What a nanobody needs to hold an acidic, greasy patch on an esterase/lipase family protein

How does a small binder grip a surface that is both charged and oily? That is the problem here. The target is an esterase/lipase family protein from Heyndrickxia ginsengihumi, and the site pairs a helix rich in glutamates with a neighboring patch of hydrophobic side chains. The glutamates call for positive charge or hydrogen bonds, while the greasy patch calls for nonpolar bulk. A binder has to serve both at once, with each side chain landing on the right half. The binder is a nanobody, which reaches its target mostly through three loops, called CDR1, CDR2 and CDR3.

Every structure and every effect on binding described here is computed by a prediction model; none has been measured in a laboratory.

Residues are numbered sequentially along each chain, and these are the two chains.

Target sequence: MFLEEGVTIKVILIHGFNKTSKDMWTLENNLKQFGYECFSPDFELTYKEIEHSTAVLEEILEEMDTFHLKTDEKVHLIGHSTGGLVIRKLIANSKYVHKIGRLF
Starting nanobody, the first parent sequence: QVQLVESGGGLVQAGGSLRLSCAASGSTFSISVMGWYRQAPGKERELVAAITRTIGLTYYADSVKGRFTISRDNAKNTVYLQMNSLKPEDTAVYYCAAVERGSDLDYWGQGTQVTVSS

Folding the sequences together gives this model.
Amino acid sequence: MFLEEGVTIKVILIHGFNKTSKDMWTLENNLKQFGYECFSPDFELTYKEIEHSTAVLEEILEEMDTFHLKTDEKVHLIGHSTGGLVIRKLIANSKYVHKIGRLF
Amino acid sequence: QVQLVESGGGLVQAGGSLRLSCAASGSTFSISVMGWYRQAPGKERELVAAITRTIGLTYYADSVKGRFTISRDNAKNTVYLQMNSLKPEDTAVYYCAAVERGSDLDYWGQGTQVTVSS
């Protein structure tokens, strides 16, 4: 059994077009029951270009790296619908690709 | 180019509560993190709590976990420190601080005194 003190698997949930973080709550609650630490930010995907949301996600990764992730720790990304496009566009240019674990 | 103004300090009995506020003004778009430091007489300044601008990640010193809560109102460029179950060892000058994105520049408020009597 692997036990790393103070290390909980961290996941960012990215909602899709014309949705909010509230649409991720069922998935978030299920993941929390399995011991994941979840973050479900709101993205302005309805009225702004997707590049705005990728920039917001980049800021979130910077904040996670600075304040929340341990050395060599990664965060996993789950995108729903258009949220998956946000992830793909972010990965193309992100300074934090090395901090990203699994994509869903 | 960023000014920080603290309020909410004062004298309170042990077990009591205070809420500190820090309003940021000026070129606040570039601020990535805001938080609170404290300094008791004869001691080094210590980080008490911090919160990030975009996702709202929080940090707390071990000595205040479970008693203090940091929160933010980005529309007002303001952070709050709710201090509950106060102890005499929480007595200090509390300073608001802000960190500029992509820079080593820190901004500091003037400080507000918190005194907890036993």

The model finds no reliable placement for this starting nanobody on the target, so its contacts cannot be read at the outset. Each design below changes the parent sequence, meaning the best design so far.

Good or bad for binding: isoleucine in place of Val33 in CDR1, together with asparagine in place of Arg101 in CDR3?

Bad, the model predicts, and the parent sequence stays. Neither version is placed reliably, so no contact explains the drop. The first replacement only adds a little nonpolar bulk, while the second removes a positive charge, which may be the costlier change beside an acidic surface.

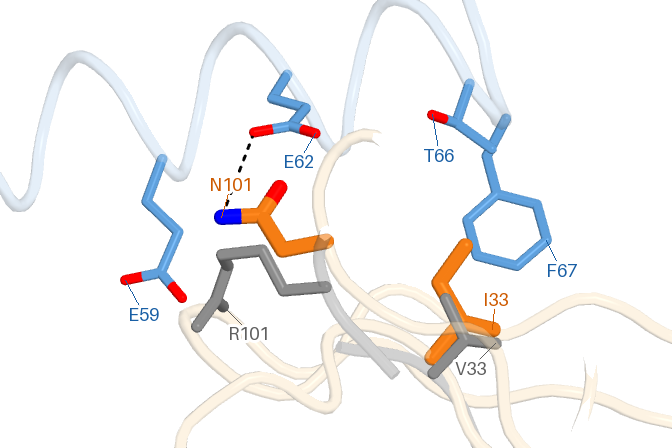
Close-up of isoleucine in place of Val33 and asparagine in place of Arg101, with the old side chains gray, the new ones orange, and target residues Glu59, Glu62, Thr66 and Phe67 blue. Here and below, any dashes link polar atoms that lie close in one sampled model; a bond that most other predictions lack is treated as absent in the text.

Predict the consequence of leucine in place of Ile55 and glycine in place of Leu57, both in CDR2, for target engagement.

Probably weaker engagement, so the same parent sequence carries on. There is still no dependable pose to consult. Leucine is as greasy as isoleucine but shaped differently, whereas glycine removes a whole nonpolar side chain, a plausible loss for a loop that may need to cover an oily patch.

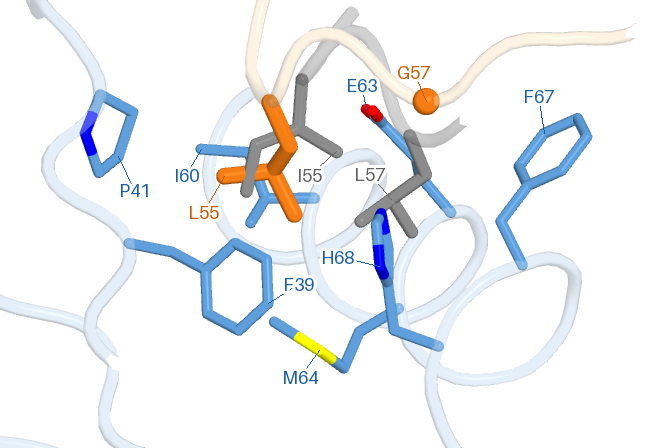
Close-up of leucine in place of Ile55 and glycine in place of Leu57, with target residues Phe39, Pro41, Ile60, Glu63, Met64, Phe67 and His68.

Does putting tyrosine in place of Arg53 and serine in place of Thr54, again in CDR2, make this nanobody a weaker binder of the target?

Yes, weaker by prediction, and the parent sequence is unchanged. Serine keeps the hydroxyl of threonine and loses only a methyl group; tyrosine gives up arginine's positive charge for an aromatic ring. Without a trustworthy pose, the contacts cannot say which matters more.

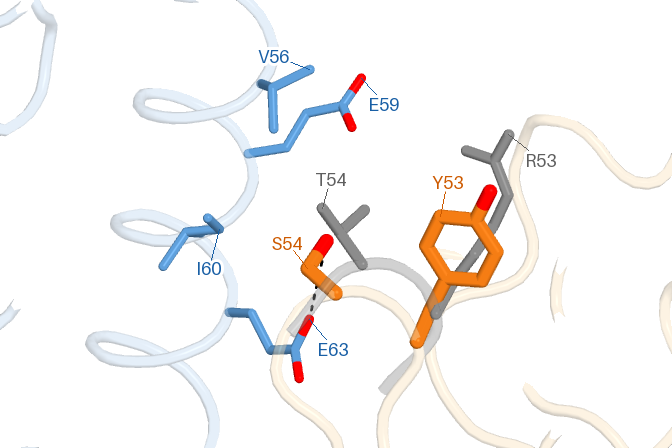
Close-up of tyrosine in place of Arg53 and serine in place of Thr54, with target residues Val56, Glu59, Ile60 and Glu63.

I'm tempted to drop the design with isoleucine in place of Val33 in CDR1 and leucine in place of Thr52 in CDR2. Would that mean missing a better binder?

No, drop it; predicted binding declines, and the parent sequence holds. Leucine swaps a small polar side chain for a larger, purely nonpolar one, which may suit an acidic surface poorly. That is only an inference, since neither version has a pose clear enough to show contacts.

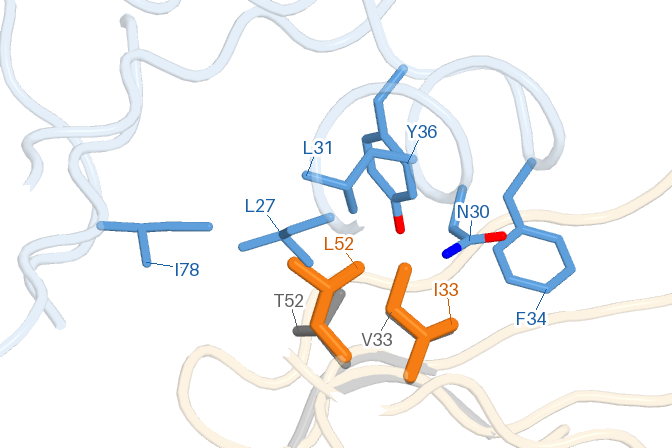
Close-up of isoleucine in place of Val33 and leucine in place of Thr52, the old binder laid onto the new pose, with target residues Leu27, Asn30, Leu31, Phe34, Tyr36 and Ile78.

Is the variant with isoleucine in place of Thr54 in CDR2 and glutamine in place of Arg101 in CDR3 going to bind the target worse?

Yes, worse, according to the model, so the parent sequence is kept. Isoleucine lacks threonine's hydroxyl, and glutamine is polar but uncharged where arginine is positive. Both replacements reduce what the binder can offer to glutamates, though no settled contact confirms that this is the cause.

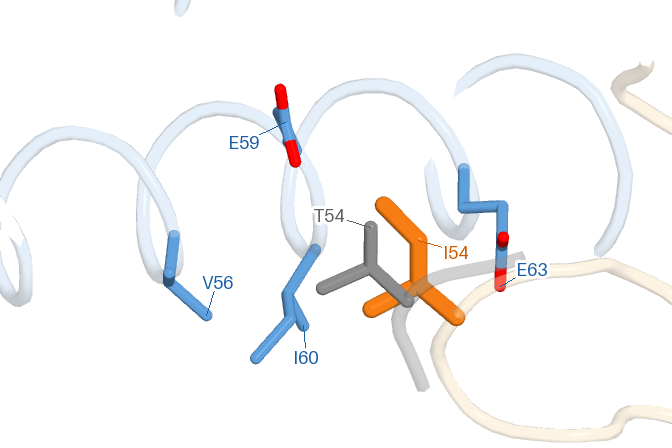
Close-up of isoleucine in place of Thr54, with target residues Val56, Glu59, Ile60 and Glu63.

Is binding to the target worse or better with isoleucine in place of Arg53 and serine in place of Thr54?

Worse, as predicted, and the parent sequence remains the reference. Tyrosine at position 53 also came with a decline, in the same company of serine at position 54. Both versions lack arginine's charge, but the shared serine could equally be to blame, and the uncertain pose cannot separate the two.

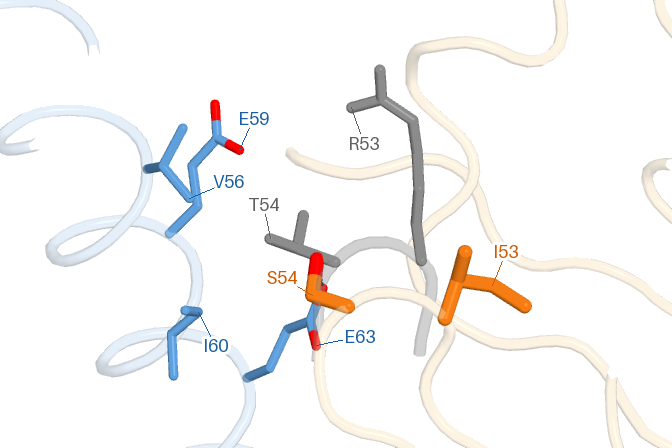
Close-up of isoleucine in place of Arg53 and serine in place of Thr54, with target residues Val56, Glu59, Ile60 and Glu63.

Good or bad for binding: lysine in place of Thr52 and glutamine in place of Thr54, both in CDR2?

Bad, in the model's estimate; the parent sequence stands. This one is instructive because lysine brings a positive charge, which sounds right for an acidic site. Both new side chains are much longer than threonine, and size may outweigh charge here. The contacts are too uncertain to settle it.

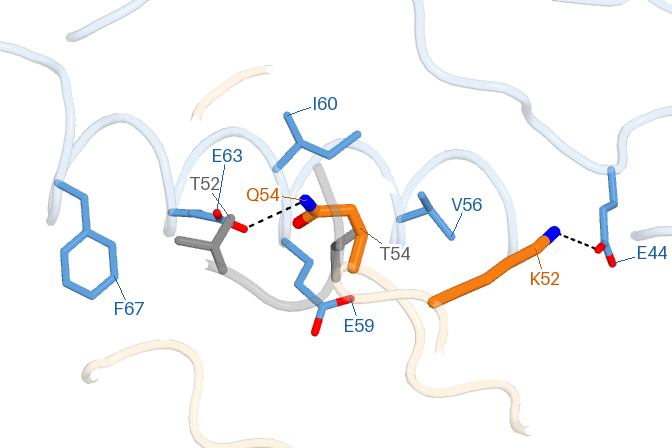
Close-up of lysine in place of Thr52 and glutamine in place of Thr54, with target residues Glu44, Val56, Glu59, Ile60, Glu63 and Phe67.

Predict the consequence of serine in place of Phe29 in CDR1 and serine in place of Thr52 in CDR2 for target engagement.

Probably no real change in engagement, and the parent sequence is retained. At position 52 the hydroxyl survives and only a methyl group goes, a gentle change. Losing the large ring of Phe29 is more drastic on paper, yet the predicted result barely moves. No reliable contact is available to explain why.

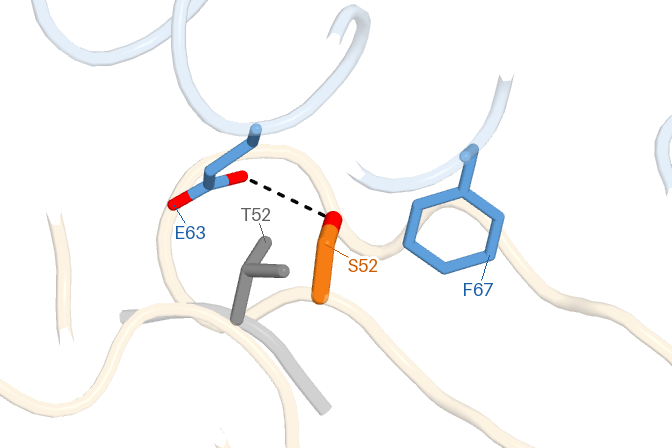
Close-up of serine in place of Thr52, with target residues Glu63 and Phe67.

Does glycine in place of Ile55 in CDR2, with threonine in place of Arg101 in CDR3, make the nanobody a weaker binder?

Yes, weaker, the prediction says, so nothing is carried forward. One replacement erases a greasy side chain and the other a positive charge, so the design may lose something for each half of the site. How the loss divides between them is unknown.

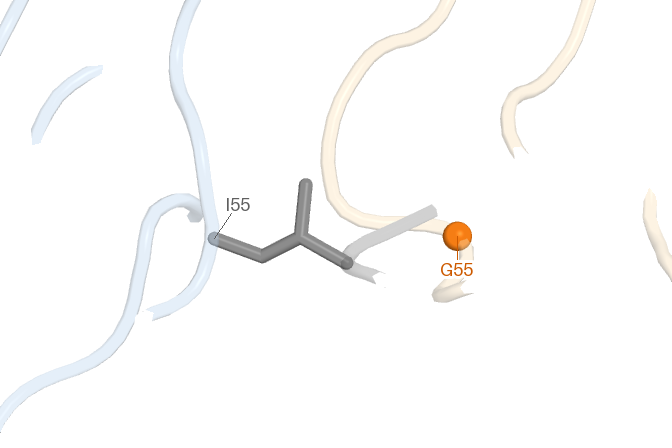
Close-up of glycine in place of Ile55, the old binder laid onto the new pose, with no target residue close enough to be drawn.

I'm tempted to drop the design with leucine in place of Thr52 and glutamine in place of Gly56, both in CDR2. Would that mean missing a better binder?

No, drop it; binding is expected to decline, and the parent sequence stays as it was. Leucine at position 52 again accompanies a loss, as it did beside isoleucine at position 33. Glutamine also adds bulk where glycine has no side chain at all, so either change may be responsible.

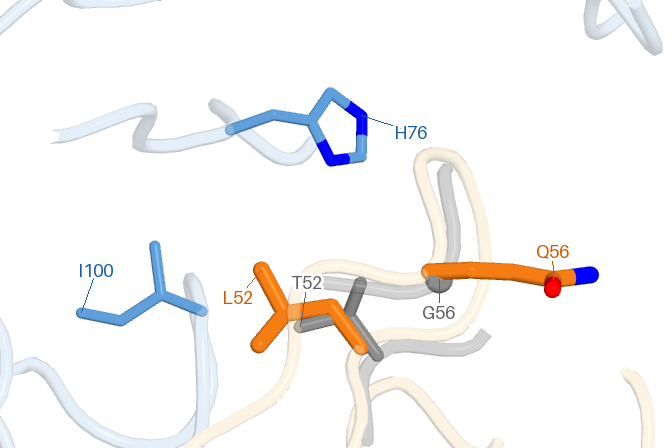
Close-up of leucine in place of Thr52 and glutamine in place of Gly56, the old binder laid onto the new pose, with target residues His76 and Ile100.

Is the variant with lysine in place of Ser32 in CDR1 and threonine in place of Asp106 in CDR3 going to bind the target worse?

No, far better by prediction, and it becomes the new parent sequence. The model now settles on a pose. Lys32 lies against the target's Glu62 and Thr66 and hydrogen-bonds to Thr66. Thr106 has no steady contact with the target, but its arrival removes a negative charge, which may ease the approach to an acidic surface. The two replacements come together, so neither can claim the gain alone.

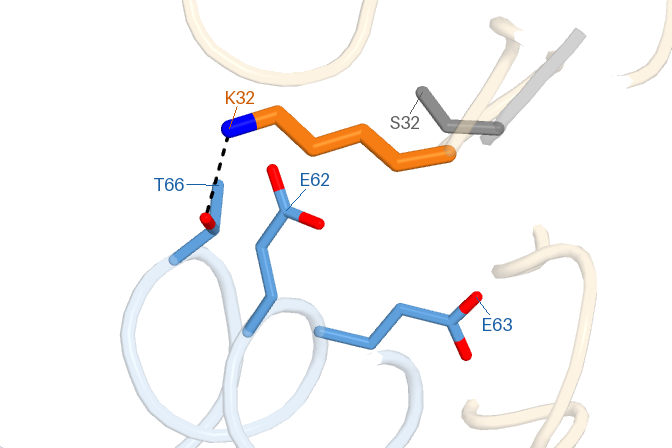
Close-up of lysine in place of Ser32, with target residues Glu62, Glu63 and Thr66.

Is binding to the target worse or better with tryptophan in place of Ile55 and alanine in place of Thr58, both in CDR2?

Far worse, the model predicts, so the parent sequence with Lys32 and Thr106 stays. In that parent, Ile55 sits against the target's Phe39 and Ile60, and its backbone hydrogen-bonds to Glu63. Tryptophan keeps all of this and adds Pro41 and Met64. Position 58 merely shifts from a slight touch on Phe67 to one on His68. The contacts do not explain so large a loss, a warning that more contact need not mean better binding.

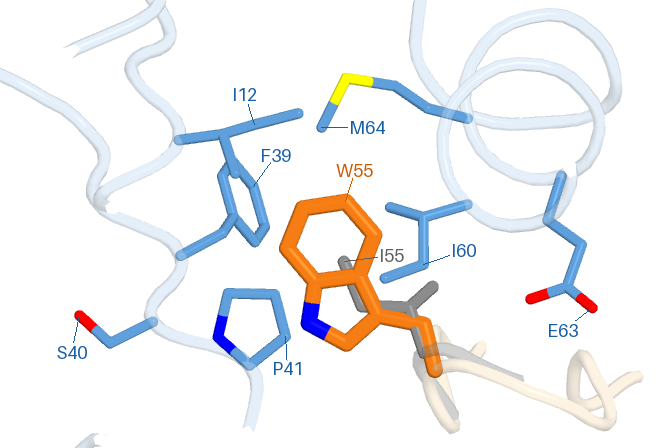
Close-up of tryptophan in place of Ile55, with target residues Ile12, Phe39, Ser40, Pro41, Ile60, Glu63 and Met64.

Good or bad for binding: threonine in place of Gly56 and tyrosine in place of Leu57, side by side in CDR2?

Bad, and by a large predicted margin; the parent sequence is kept. There, Leu57 covers the target's Phe39, Met64, Phe67 and His68, while Gly56 only brushes Glu63. With both replaced, the model loses its reliable pose. Tyrosine is bulkier and more polar than leucine, and may fit this greasy spot poorly, but the added side chain at position 56 could also be at fault.

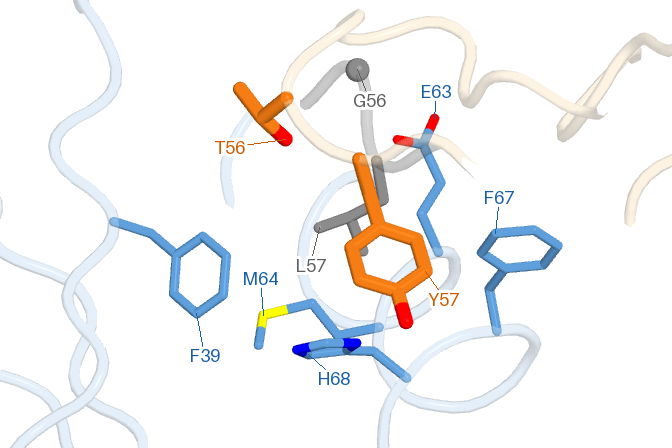
Close-up of threonine in place of Gly56 and tyrosine in place of Leu57, the variant laid onto the earlier design's pose, with target residues Phe39, Glu63, Met64, Phe67 and His68.

Predict the consequence of histidine in place of Thr52 in CDR2 and tyrosine in place of Arg101 in CDR3 for target engagement.

Probably much weaker engagement, so the parent sequence does not change. In it, Arg101 forms salt bridges with the target's Glu59, Glu62 and Glu63, and Thr52 hydrogen-bonds to Glu63 while resting against Phe67. The variant has no dependable pose. Tyrosine cannot supply arginine's positive charge, a likely part of the loss, though histidine's larger ring may contribute.

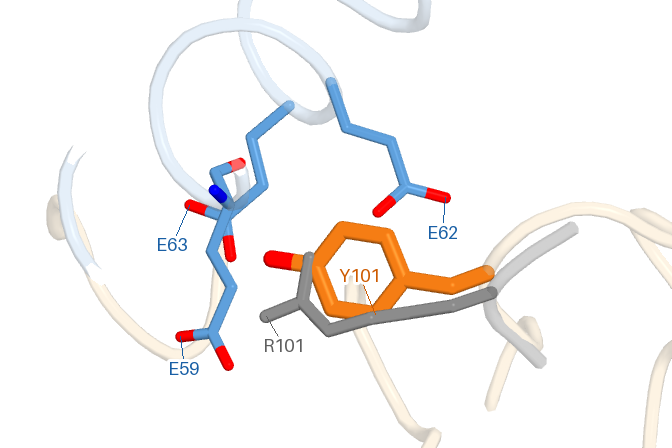
Close-up of tyrosine in place of Arg101, the variant laid onto the earlier design's pose, with target residues Glu59, Glu62 and Glu63.

Does valine in place of Thr52 in CDR2, along with lysine in place of Gly102 in CDR3, make this a weaker binder of the target?

Yes, far weaker in the prediction, and the parent sequence holds its place. Valine is close to threonine in size but has no hydroxyl, so the side chain's hydrogen bond to Glu63 cannot form. Gly102 uses its backbone to hydrogen-bond to Glu62, and a long lysine there may disturb that. The reliable pose disappears, and the blame cannot be divided.

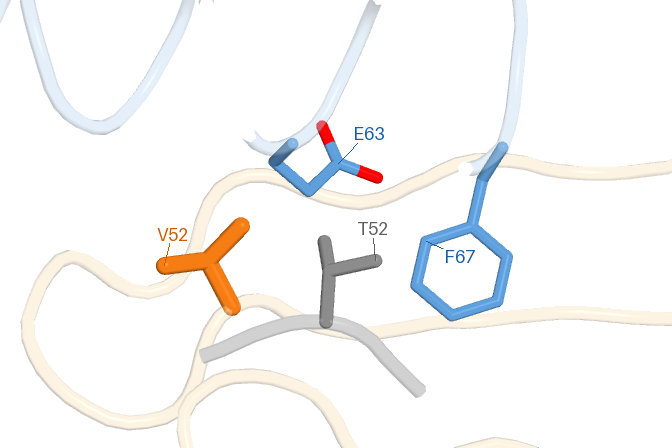
Close-up of valine in place of Thr52, with target residues Glu63 and Phe67.

I'm tempted to drop the design with glycine in place of Thr54 and lysine in place of Tyr59, both in CDR2. Would that mean missing a better binder?

No, drop it; predicted binding falls sharply, and the parent sequence continues. Thr54 does a great deal there: it hydrogen-bonds to the target's Glu59 and Glu63 and rests against Ile60. Tyr59 lies against Phe67. Glycine has no side chain to do the first job, and lysine trades an aromatic ring for a charged chain. Either could cost binding, and no steady pose remains to show which does.

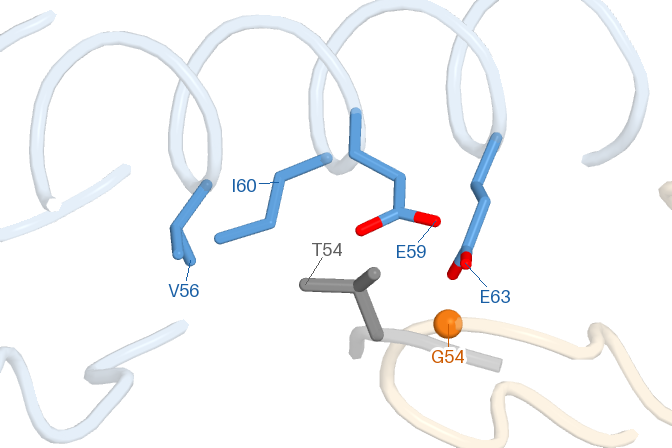
Close-up of glycine in place of Thr54, with target residues Val56, Glu59, Ile60 and Glu63.

Is the variant with leucine in place of Arg53 and proline in place of Ile55, both in CDR2, going to bind the target worse?

Yes, much worse, the model expects, so the parent sequence survives again. Arg53 makes only slight contact with Glu63, but Ile55 covers Phe39 and Ile60 and bonds to Glu63 through its backbone. Proline is rigid and has a smaller nonpolar surface, so it may serve both roles badly. The pose is no longer reliable, and leucine's lack of charge may add to the harm.

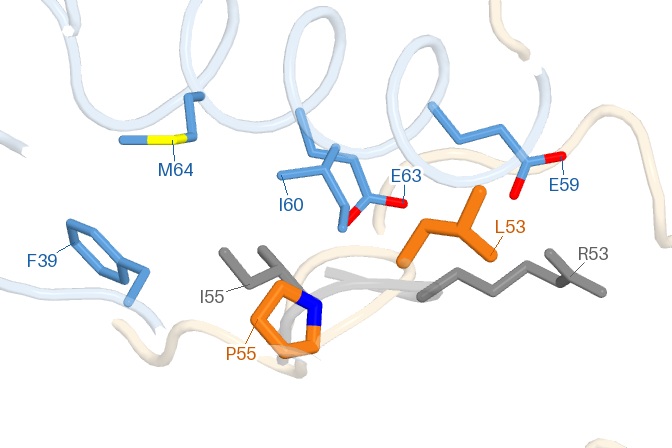
Close-up of leucine in place of Arg53 and proline in place of Ile55, the variant laid onto the earlier design's pose, with target residues Phe39, Glu59, Ile60, Glu63 and Met64.

Is binding to the target worse or better with methionine in place of Leu57 in CDR2 and leucine in place of Glu100 in CDR3?

Better, by prediction, and this design becomes the parent sequence. Met57 keeps Phe39 and Met64, gives up Phe67 and His68, and reaches Lys10 and Ile12 instead. The whole pose shifts: Lys32 gains Glu63, Val33 gains Thr66 and Tyr37 gains His68, while Thr52 loses its hydrogen bond to Glu63 and Thr54 its bond to Glu59. Position 100 has no steady target contact before or after, though losing its negative charge may help near so many glutamates. The pair shares the credit.

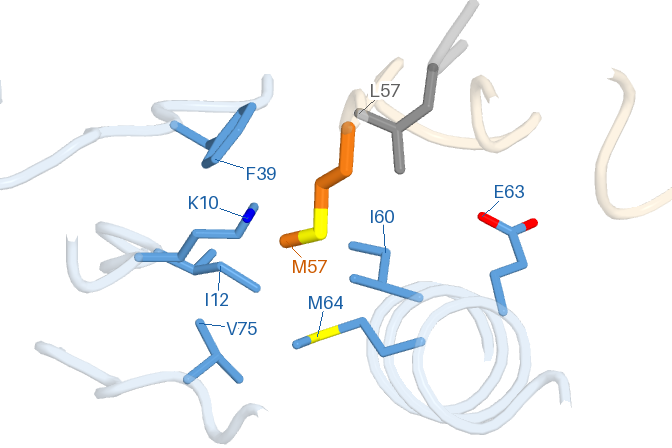
Close-up of methionine in place of Leu57, with target residues Lys10, Ile12, Phe39, Ile60, Glu63, Met64 and Val75.

Which design is best overall? It is this last parent sequence, which carries Lys32, Met57, Leu100 and Thr106 and is predicted to bind far better than the starting nanobody. The model is moderately confident in its interface.

Final nanobody: QVQLVESGGGLVQAGGSLRLSCAASGSTFSIKVMGWYRQAPGKERELVAAITRTIGMTYYADSVKGRFTISRDNAKNTVYLQMNSLKPEDTAVYYCAAVLRGSDLTYWGQGTQVTVSS

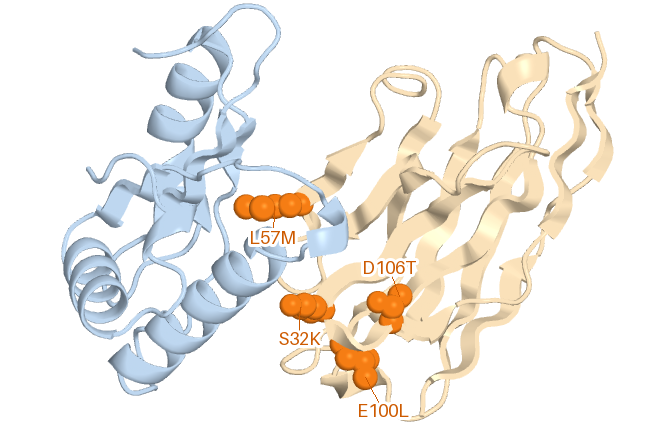
The whole final complex, with the target pale blue, the binder pale orange, and the side chains that differ from the start shown as orange spheres.

What, then, does this target want from a binder? The predictions favor positive charge facing the glutamates. In the final model, Arg101 forms salt bridges with Glu59, Glu62 and Glu63, and Lys32 forms one with Glu62. Asparagine, glutamine, threonine and tyrosine at position 101 all appear in designs that lose, though always alongside a second replacement. Charge is not welcome everywhere: lysine at position 52, 59 or 102 also comes with a loss.

What should sit between the charged and greasy halves? Small side chains with a hydroxyl look best. Thr54 hydrogen-bonds to Glu63 and touches Ile60, and designs with serine, isoleucine, glutamine or glycine there all do worse. At position 52, serine comes out level with threonine, while leucine, lysine, histidine and valine accompany losses. Gly56 and Gly102 seem best left without side chains, though each case rests on paired changes.

And the greasy patch? It favors nonpolar side chains of moderate size. Ile55 covers Ile12, Phe39, Pro41 and Ile60, and leucine, glycine, tryptophan and proline in its place all come with declines. Met57 covers Lys10, Ile12, Phe39 and Met64, whereas glycine or tyrosine there goes with a loss. Around the edge, Tyr59 reaches Lys10, Leu69 and Glu73, and Tyr37 and Thr106 both hydrogen-bond to His68.

What is best avoided? The predictions advise against giving up the positive charge at position 101, enlarging the small residues of CDR2, or choosing a bigger side chain simply because it touches more. Since every design changes two positions at once, these lessons are strongest where several different replacements at one position all point the same way.